Biochemist: The target is the MAGE domain of human melanoma-associated antigen D2: LQGRANDLVKYLLAKDQTKIPIKRSDMLKDIIKEYTDVYPEIIERAGYSLEKVFGIQLKEIDKNDHLYILLSTLEPTDAGILGTTKDSPKLGLLMVLLSIIFMNGNRSSEAVIWEVLRKLGLRPGIHHSLFGDVKKLITDEFVKQKYLDYARVPNSNPPEYEFFWGLRSYYETSKMKVLKFACKVQKKDPKEWAAQYREA

The starting minibinder has 68 residues: SSPAEQERLRLLELALDLYRAFFQANVDFYKERRAEEGPTDELNEIIEELEILRDDGRDFARDTLALI

The predicted pose of the binder on its target:
């Protein structure tokens, strides 16, 4: 049991490098294997070891599809998002997107997102030296990682899409953290975003 | 301007401010790294690229906001 739990810890740390949520079924297939009858204890022991040795929590973010992520228990930065990600332009772009979605009523049409990004000099389908293909980044990579949800507006013709916060974003940050960071950057009182302040 | 236009302006202004703050923080991080480890062509290119990103976003948004 403990040997498999130790192997699972190594597996989870390696898998987390992509930030794609980890399926329980993949844990069973790749690590737990013939010990399937006791898998809950193996996962529990791995989670305990992650927390005690690395300061990382193993969280199930989707109980229907049994998806897991790894969360640092260290205090987040002022941004409250991705505390060690100041090195990544992609995650700074994510912070902008999450803030726009929140401030725009917890959803934003793709058209509004592209209007904002275009004003920042970012265009769909154009390779950017630091962001890569921004369209793929925001509609595919961030969606696979569960930072964003990207869904067709019901009954839209032609098809129109909207962005929402994904499940990972609710675990890695919060509306209050985003509001406070935005207000710190703009040097404004959070109550100046009255509706968002009440919600947060 | 209309209430909808005012709200869109707030969102654009927020996006610009967050974008600039983030790239400025990255510029500061890599400049500190360069001071500690010494300059390389790679570090110099990274810093220049981040400064361009910071400045390009400012220029586009400023021109657009002036028209609104």
């Amino acid at each position: 049991l403990q040997g498999r739990a130790n192997d699972l810890v190594k597996y989870l740390l390696a898998k987390d490098q992509t930030k794609i949520p980890i399926k329980r079924s993949d844990m069973l297939k790749d690590i737990i294997k013939e010990y399937t009858d006791v898998y809950p204890e193996i996962i529990e022991r791995a989670g305990y070891s992650l927390e005690k040795v690395f300061g990382i929590q193993l969280k199930e973010i989707d109980k229907n599809d049994h998806l897991y992520i790894l969360l640092s228990t260290l205090e987040p930065t002022d941004a409250g998002i991705l505390g060690t990600t100041k090195d990544s332009p992609k995650l700074g772009l994510l912070m902008v997107l999450l803030s726009i979605i929140f401030m725009n009523g917890n959803r934003s049409s793709e058209a509004v997102i592209w209007e904002v990004l275009r004003k920042l000099g970012l265009r769909p389908g154009i390779h950017h030296s630091l962001f890569g293909d921004v369209k793929k980044l925001i509609t595919d990579e961030f969606v696979k990682q569960k930072y964003l949800d990207y869904a067709r507006v019901p009954n839209s013709n032609p098809p129109e899409y909207e962005f929402f916060w994904g499940l990972r974003s609710y675990y890695e940050t919060s509306k209050m953290k985003v509001l406070k960071f935005a207000c710190k950057v703009q040097k404004k009182d959070p109550k100046e975003w009255a509706a968002q302040y009440r919600e947060a | 301007s209309s209430p909808a236009e005012q709200e869109r302006l707030r969102l654009l202004e927020l996006a610009l401010d967050l974008y600039r703050a983030f790239f400025q923080a990255n510029v500061d991080f890599y400049k500190e790294r360069r001071a500690e480890e010494g300059p390389t062509d790679e570090l110099n290119e990274i810093i220049e690229e981040l400064e361009i990103l910071r400045d390009d976003g400012r220029d586009f948004a400023r021109d657009t906001l002036a028209l609104i």

Where does it sit?

Structural biologist: Its first helix lies along a largely hydrophobic, helical surface that includes target I100, M103, L120, F181 and V185. Its second reaches target K119 and the loop carrying L130. Every structure and binding outcome here is a computed prediction, not a measurement.

Biochemist: Is the binder swap F29Y tolerated without loss of affinity?

Structural biologist: Yes, predicted affinity is about unchanged. The phenylalanine has no steady target contact, while tyrosine rests against target T85 and K86, with no evident benefit. The parent sequence, our best so far, stays as it is.

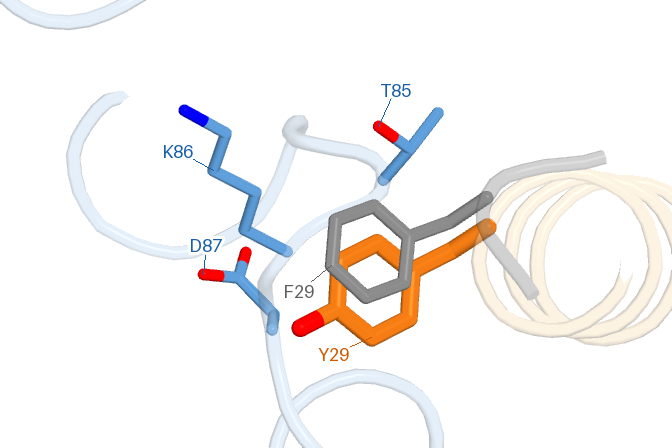
F29Y, with the old side chain gray, the new one orange, and target T85, K86 and D87 blue. Throughout, dashed lines are the polar contacts of just the one model drawn; a bond that most other predictions lack is treated as absent in the text.

Biochemist: Does A61F strengthen the binder's hold?

Structural biologist: No, modelled binding stays roughly where it was. Neither side chain at this second-helix position steadily engages the target, and the swap is dropped.

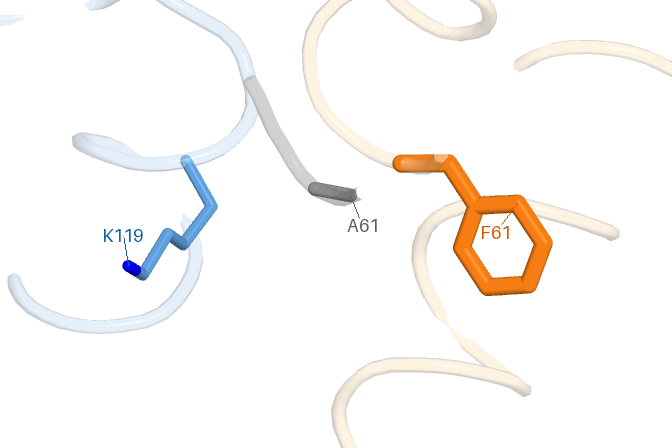
A61F, shown with target K119.

Biochemist: Does the F22L+L50F+F60E mutant bind less well than the parent sequence?

Structural biologist: No, it is predicted to bind better and becomes the parent sequence. Leucine at 22 keeps target G92 but gives up S88 and L91. The new ring at 50 grazes target L130, where leucine had no steady partner. At 60, packing against target K119, L120 and G121 gives way to a glutamate brushing K119. Opposite charges may help, but these thinner contacts don't explain the gain, and no single swap can take credit.

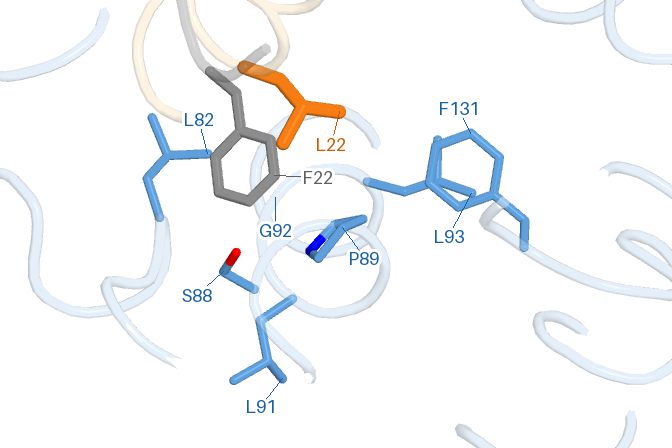
F22L, with target S88, L91 and G92.

Biochemist: Is Y19A+F29Y better, worse or a tie?

Structural biologist: Better, by prediction, and both swaps carry forward. Alanine at 19 keeps target L120 while releasing L122 and F131, and either ring at 29 meets target T84. Binder A15 also gains target V116. Since F29Y alone was neutral earlier, I suspect that less bulk at 19 lets the first helix settle.

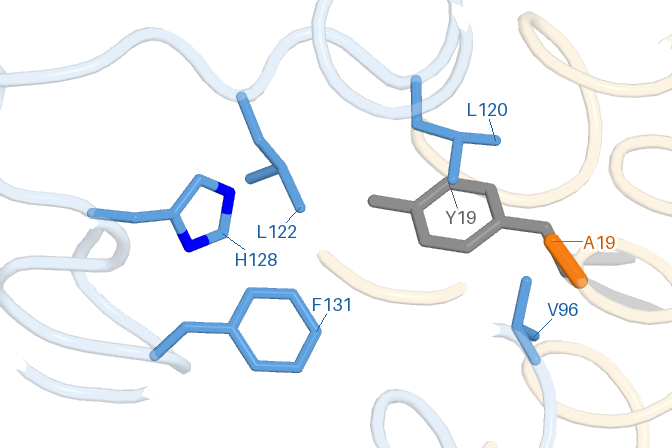
Y19A, with target L120, L122 and F131.

Biochemist: Would L11E+Y29L+E49F be preferred over the parent sequence?

Structural biologist: No, the parent sequence is expected to bind far better and stays. Its L11 lies against target M103, N104 and W193, its Y29 meets T84, and its E49 hydrogen-bonds to S129. The mutant cannot be placed reliably, so I can only infer a cost from charging a greasy contact or losing that bond.

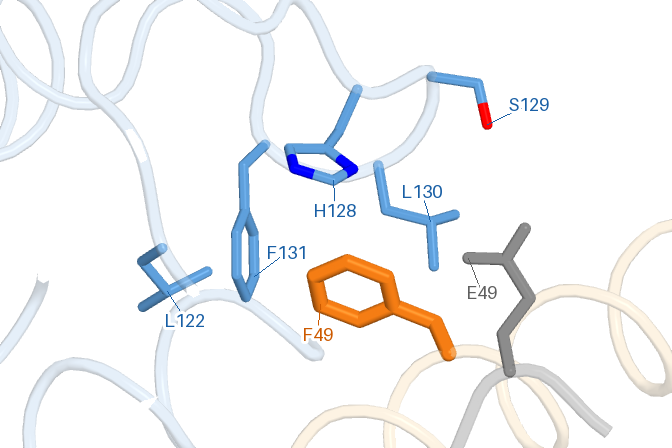
E49F, with target H128, S129 and L130.

Biochemist: Consider D17H+A19Y+N26E. Does it raise, lower or preserve binding?

Structural biologist: It lowers computed binding and is set aside. Histidine at 17 still touches target Q186 but loses aspartate's hydrogen bond to it. Position 26 trades a bond to target S88 for contact with P89. Tyrosine at 19 bonds to the target's L120 backbone, yet binder A15 loses I100 and V116, perhaps because the ring props the helix away.

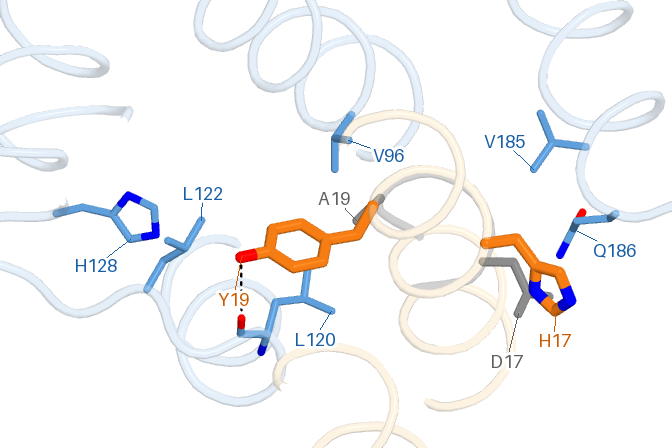
A19Y and D17H, with target L120, L122, V185 and Q186.

Biochemist: Can the binder tolerate L22Y+N26G+E49G?

Structural biologist: Yes, with predicted affinity much the same, so the parent sequence stands. Tyrosine at 22 retains target M95 and F181 and exchanges G92 for A79. The glycines forfeit hydrogen bonds to target S88 and S129, suggesting these are dispensable or compensated.

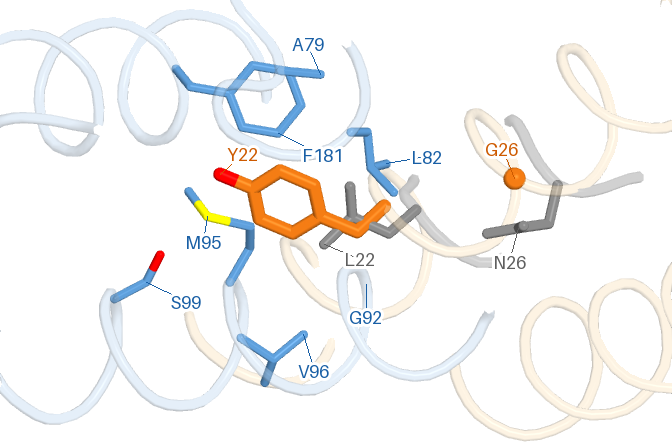
L22Y and N26G, with target A79, L82, M95 and F181.

Biochemist: Does D17F+A19I tighten the grip?

Structural biologist: No, modelled binding gets far weaker, and neither swap is kept. No trustworthy bound arrangement emerges. Phenylalanine cannot reproduce aspartate's hydrogen bond to target Q186, and isoleucine may crowd the spot where alanine meets target L120, but their effects can't be separated.

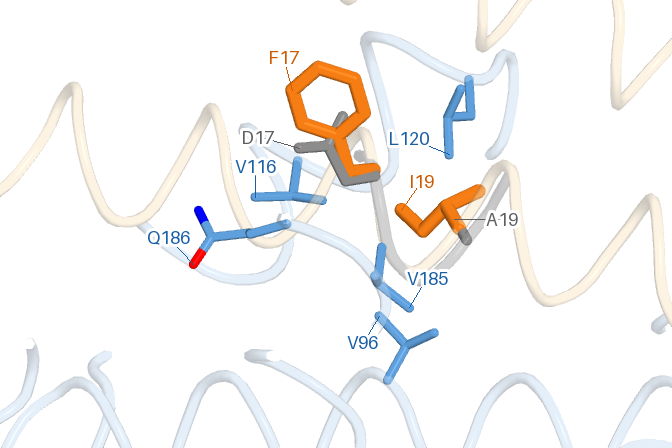
A19I and D17F, with target V96, L120 and Q186.

Biochemist: Does the A25Q mutant bind less well?

Structural biologist: No, it is predicted to bind far better and is the new parent sequence. Alanine makes no lasting contact, whereas glutamine reaches target F181. Binder A21 also gains F181, and binder A19 and L22 gain V96, although L11 loosens from target M103 and N104. The longer side chain plausibly anchors this stretch of helix against the aromatic ring.

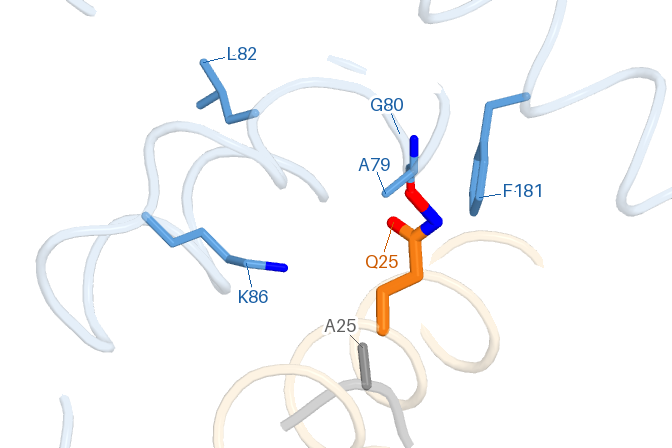
A25Q, with target A79, G80 and F181.

Biochemist: How would you tag E32R+R33K+D56N: better, worse or tie?

Structural biologist: Slightly better in the prediction, so all three carry forward. Positions 32 and 33 lack steady target contacts before and after. Aspartate at 56 only skims target K119 and L120, while asparagine nestles against L120 and hydrogen-bonds to its backbone. An amide can donate a bond that a carboxylate cannot, a plausible cause, though the swap isn't isolated.

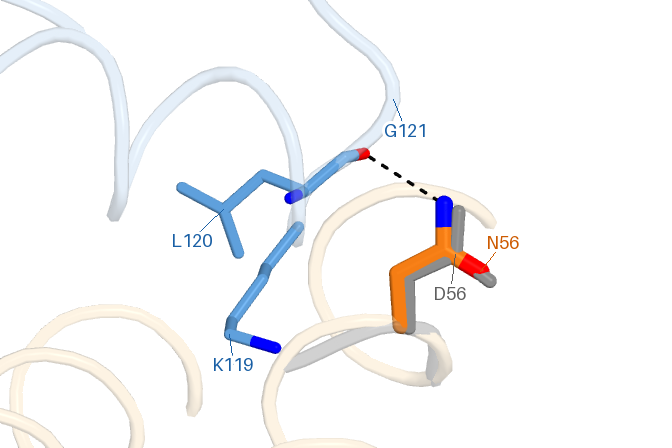
D56N, with target K119, L120 and G121.

Biochemist: Would R10L+L11M+A19V be preferred for engaging the target?

Structural biologist: No, computed binding is about level, and the parent sequence remains. Position 10 stays unengaged, and methionine at 11 firms up a marginal contact with target M103. Valine at 19 meets target V96 and L120 just as alanine does, so a little extra bulk seems to fit.

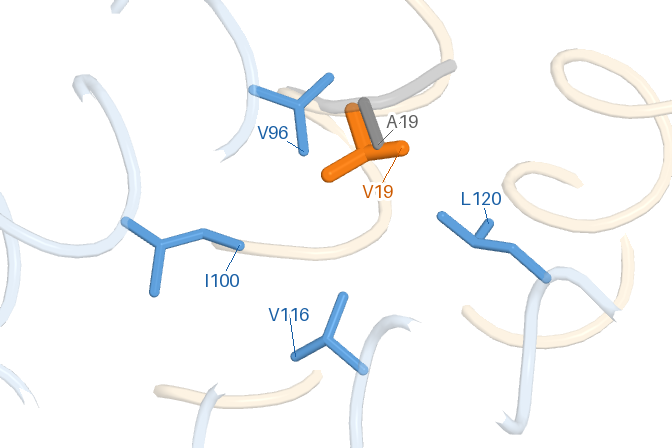
A19V, with target V96 and L120.

Biochemist: Does A19F+L22F+Q25A raise, lower or preserve binding?

Structural biologist: It lowers predicted binding and is discarded. Phenylalanine at 19 adds target L93, V116 and L117, but position 22 moves from target M95, V96 and F181 to P89, G92 and F131. Alanine at 25 loses F181, and binder D17 loses its bond to Q186. Undoing the helpful glutamine could account for much of this.

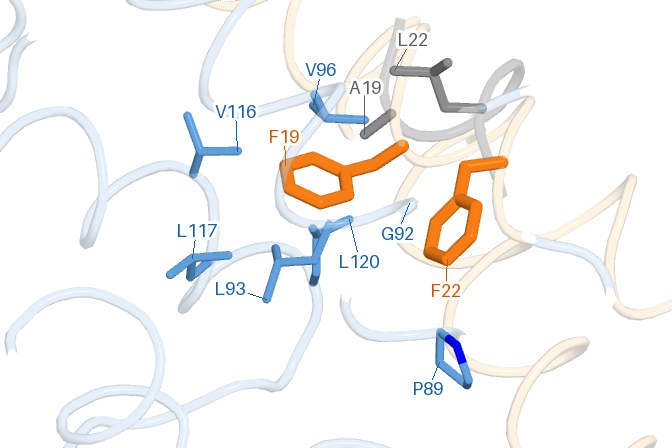
L22F and A19F, with target P89, G92, V96 and L120.

Biochemist: Is L14N+F23V+Y30V tolerated?

Structural biologist: No, expected affinity falls sharply, so the parent sequence stays. Leucine at 14 contacts target M103, Q186 and W193, whereas asparagine merely grazes Q186. Valine at 23 loses target L120 and scarcely reaches V96, and valine at 30 loses P89. The binder shifts, probably because so much hydrophobic support disappears at once.

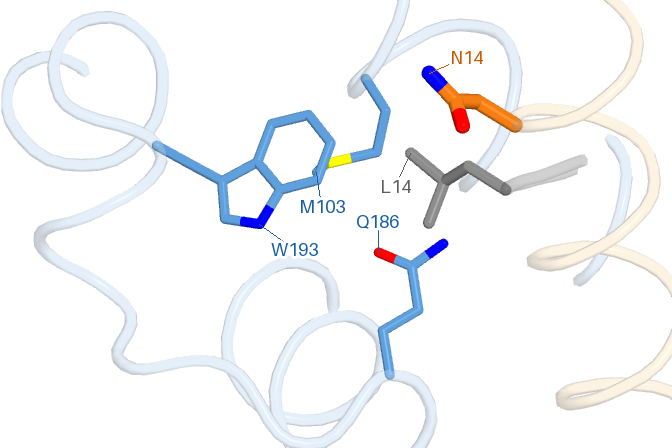
L14N, with target M103, Q186 and W193.

Biochemist: Does L11K+N26S+E60H strengthen binding?

Structural biologist: No, modelled binding hardly moves, and the swaps aren't adopted. Positions 11 and 26 touch the target only lightly either way. Histidine at 60 replaces a salt bridge to target K119 with a hydrogen bond to its backbone, possibly an even trade.

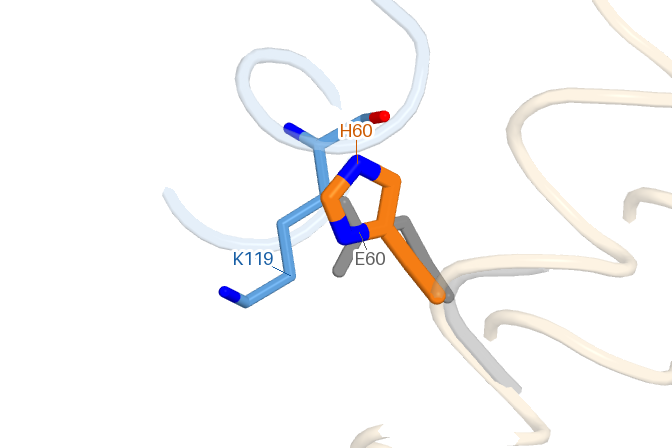
E60H, with target K119.

Biochemist: Does R20M bind less well than the parent sequence?

Structural biologist: No, about as well by prediction, so arginine stays. It only brushes target V185, and methionine finds no steady partner, so little seems at stake.

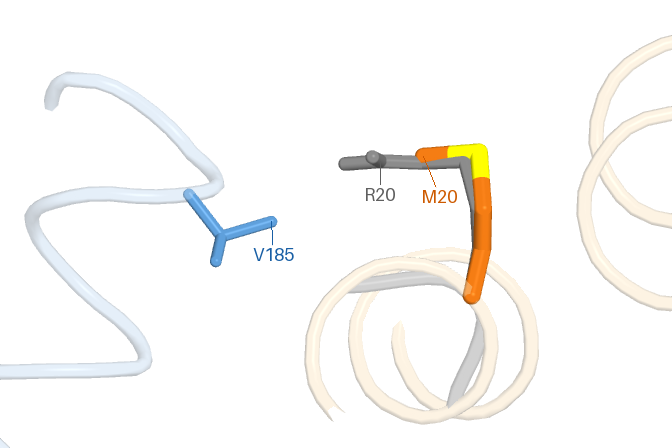
R20M, with target V185.

Biochemist: Which design is best overall?

Structural biologist: The one carrying Y19A+F22L+A25Q+F29Y+E32R+R33K+L50F+D56N+F60E, predicted to bind far better than the start: SSPAEQERLRLLELALDLARALFQQNVDYYKRKRAEEGPTDELNEIIEEFEILRDNGRDEARDTLALI

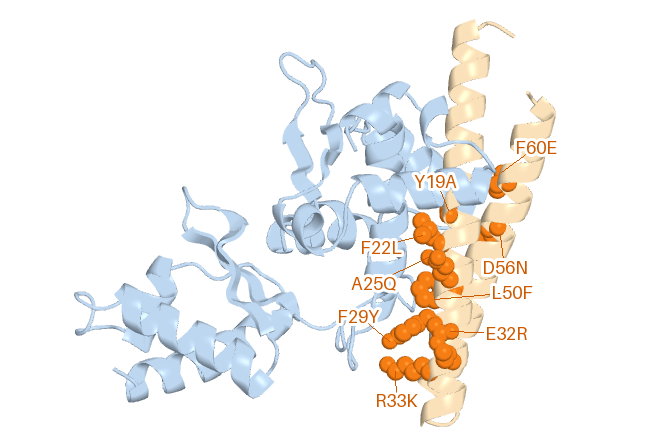
The final complex, with the target pale blue, the binder pale orange, and side chains that differ from the start as orange spheres.

Biochemist: What does this target want from a binder?

Structural biologist: The predictions favor a hydrophobic first-helix face, with binder L14 against target M103 and W193, L18 against F181 and V185, and L22 and F23 against V96. They favor alanine or valine at binder position 19, aspartate at 17 to bond with target Q186 and, most clearly, glutamine at 25 against target F181. On the second helix, binder F50 and L53 cover the target loop around F131, while polar side chains at 56 and 60 engage target L120 and K119.

Mutants with larger residues at 19, rings at 17, smaller ones at 14, 23 and 30, or glutamate at 11 alongside phenylalanine at 49 are predicted to fare worse. Those swaps come in combinations, so each individual warning is tentative.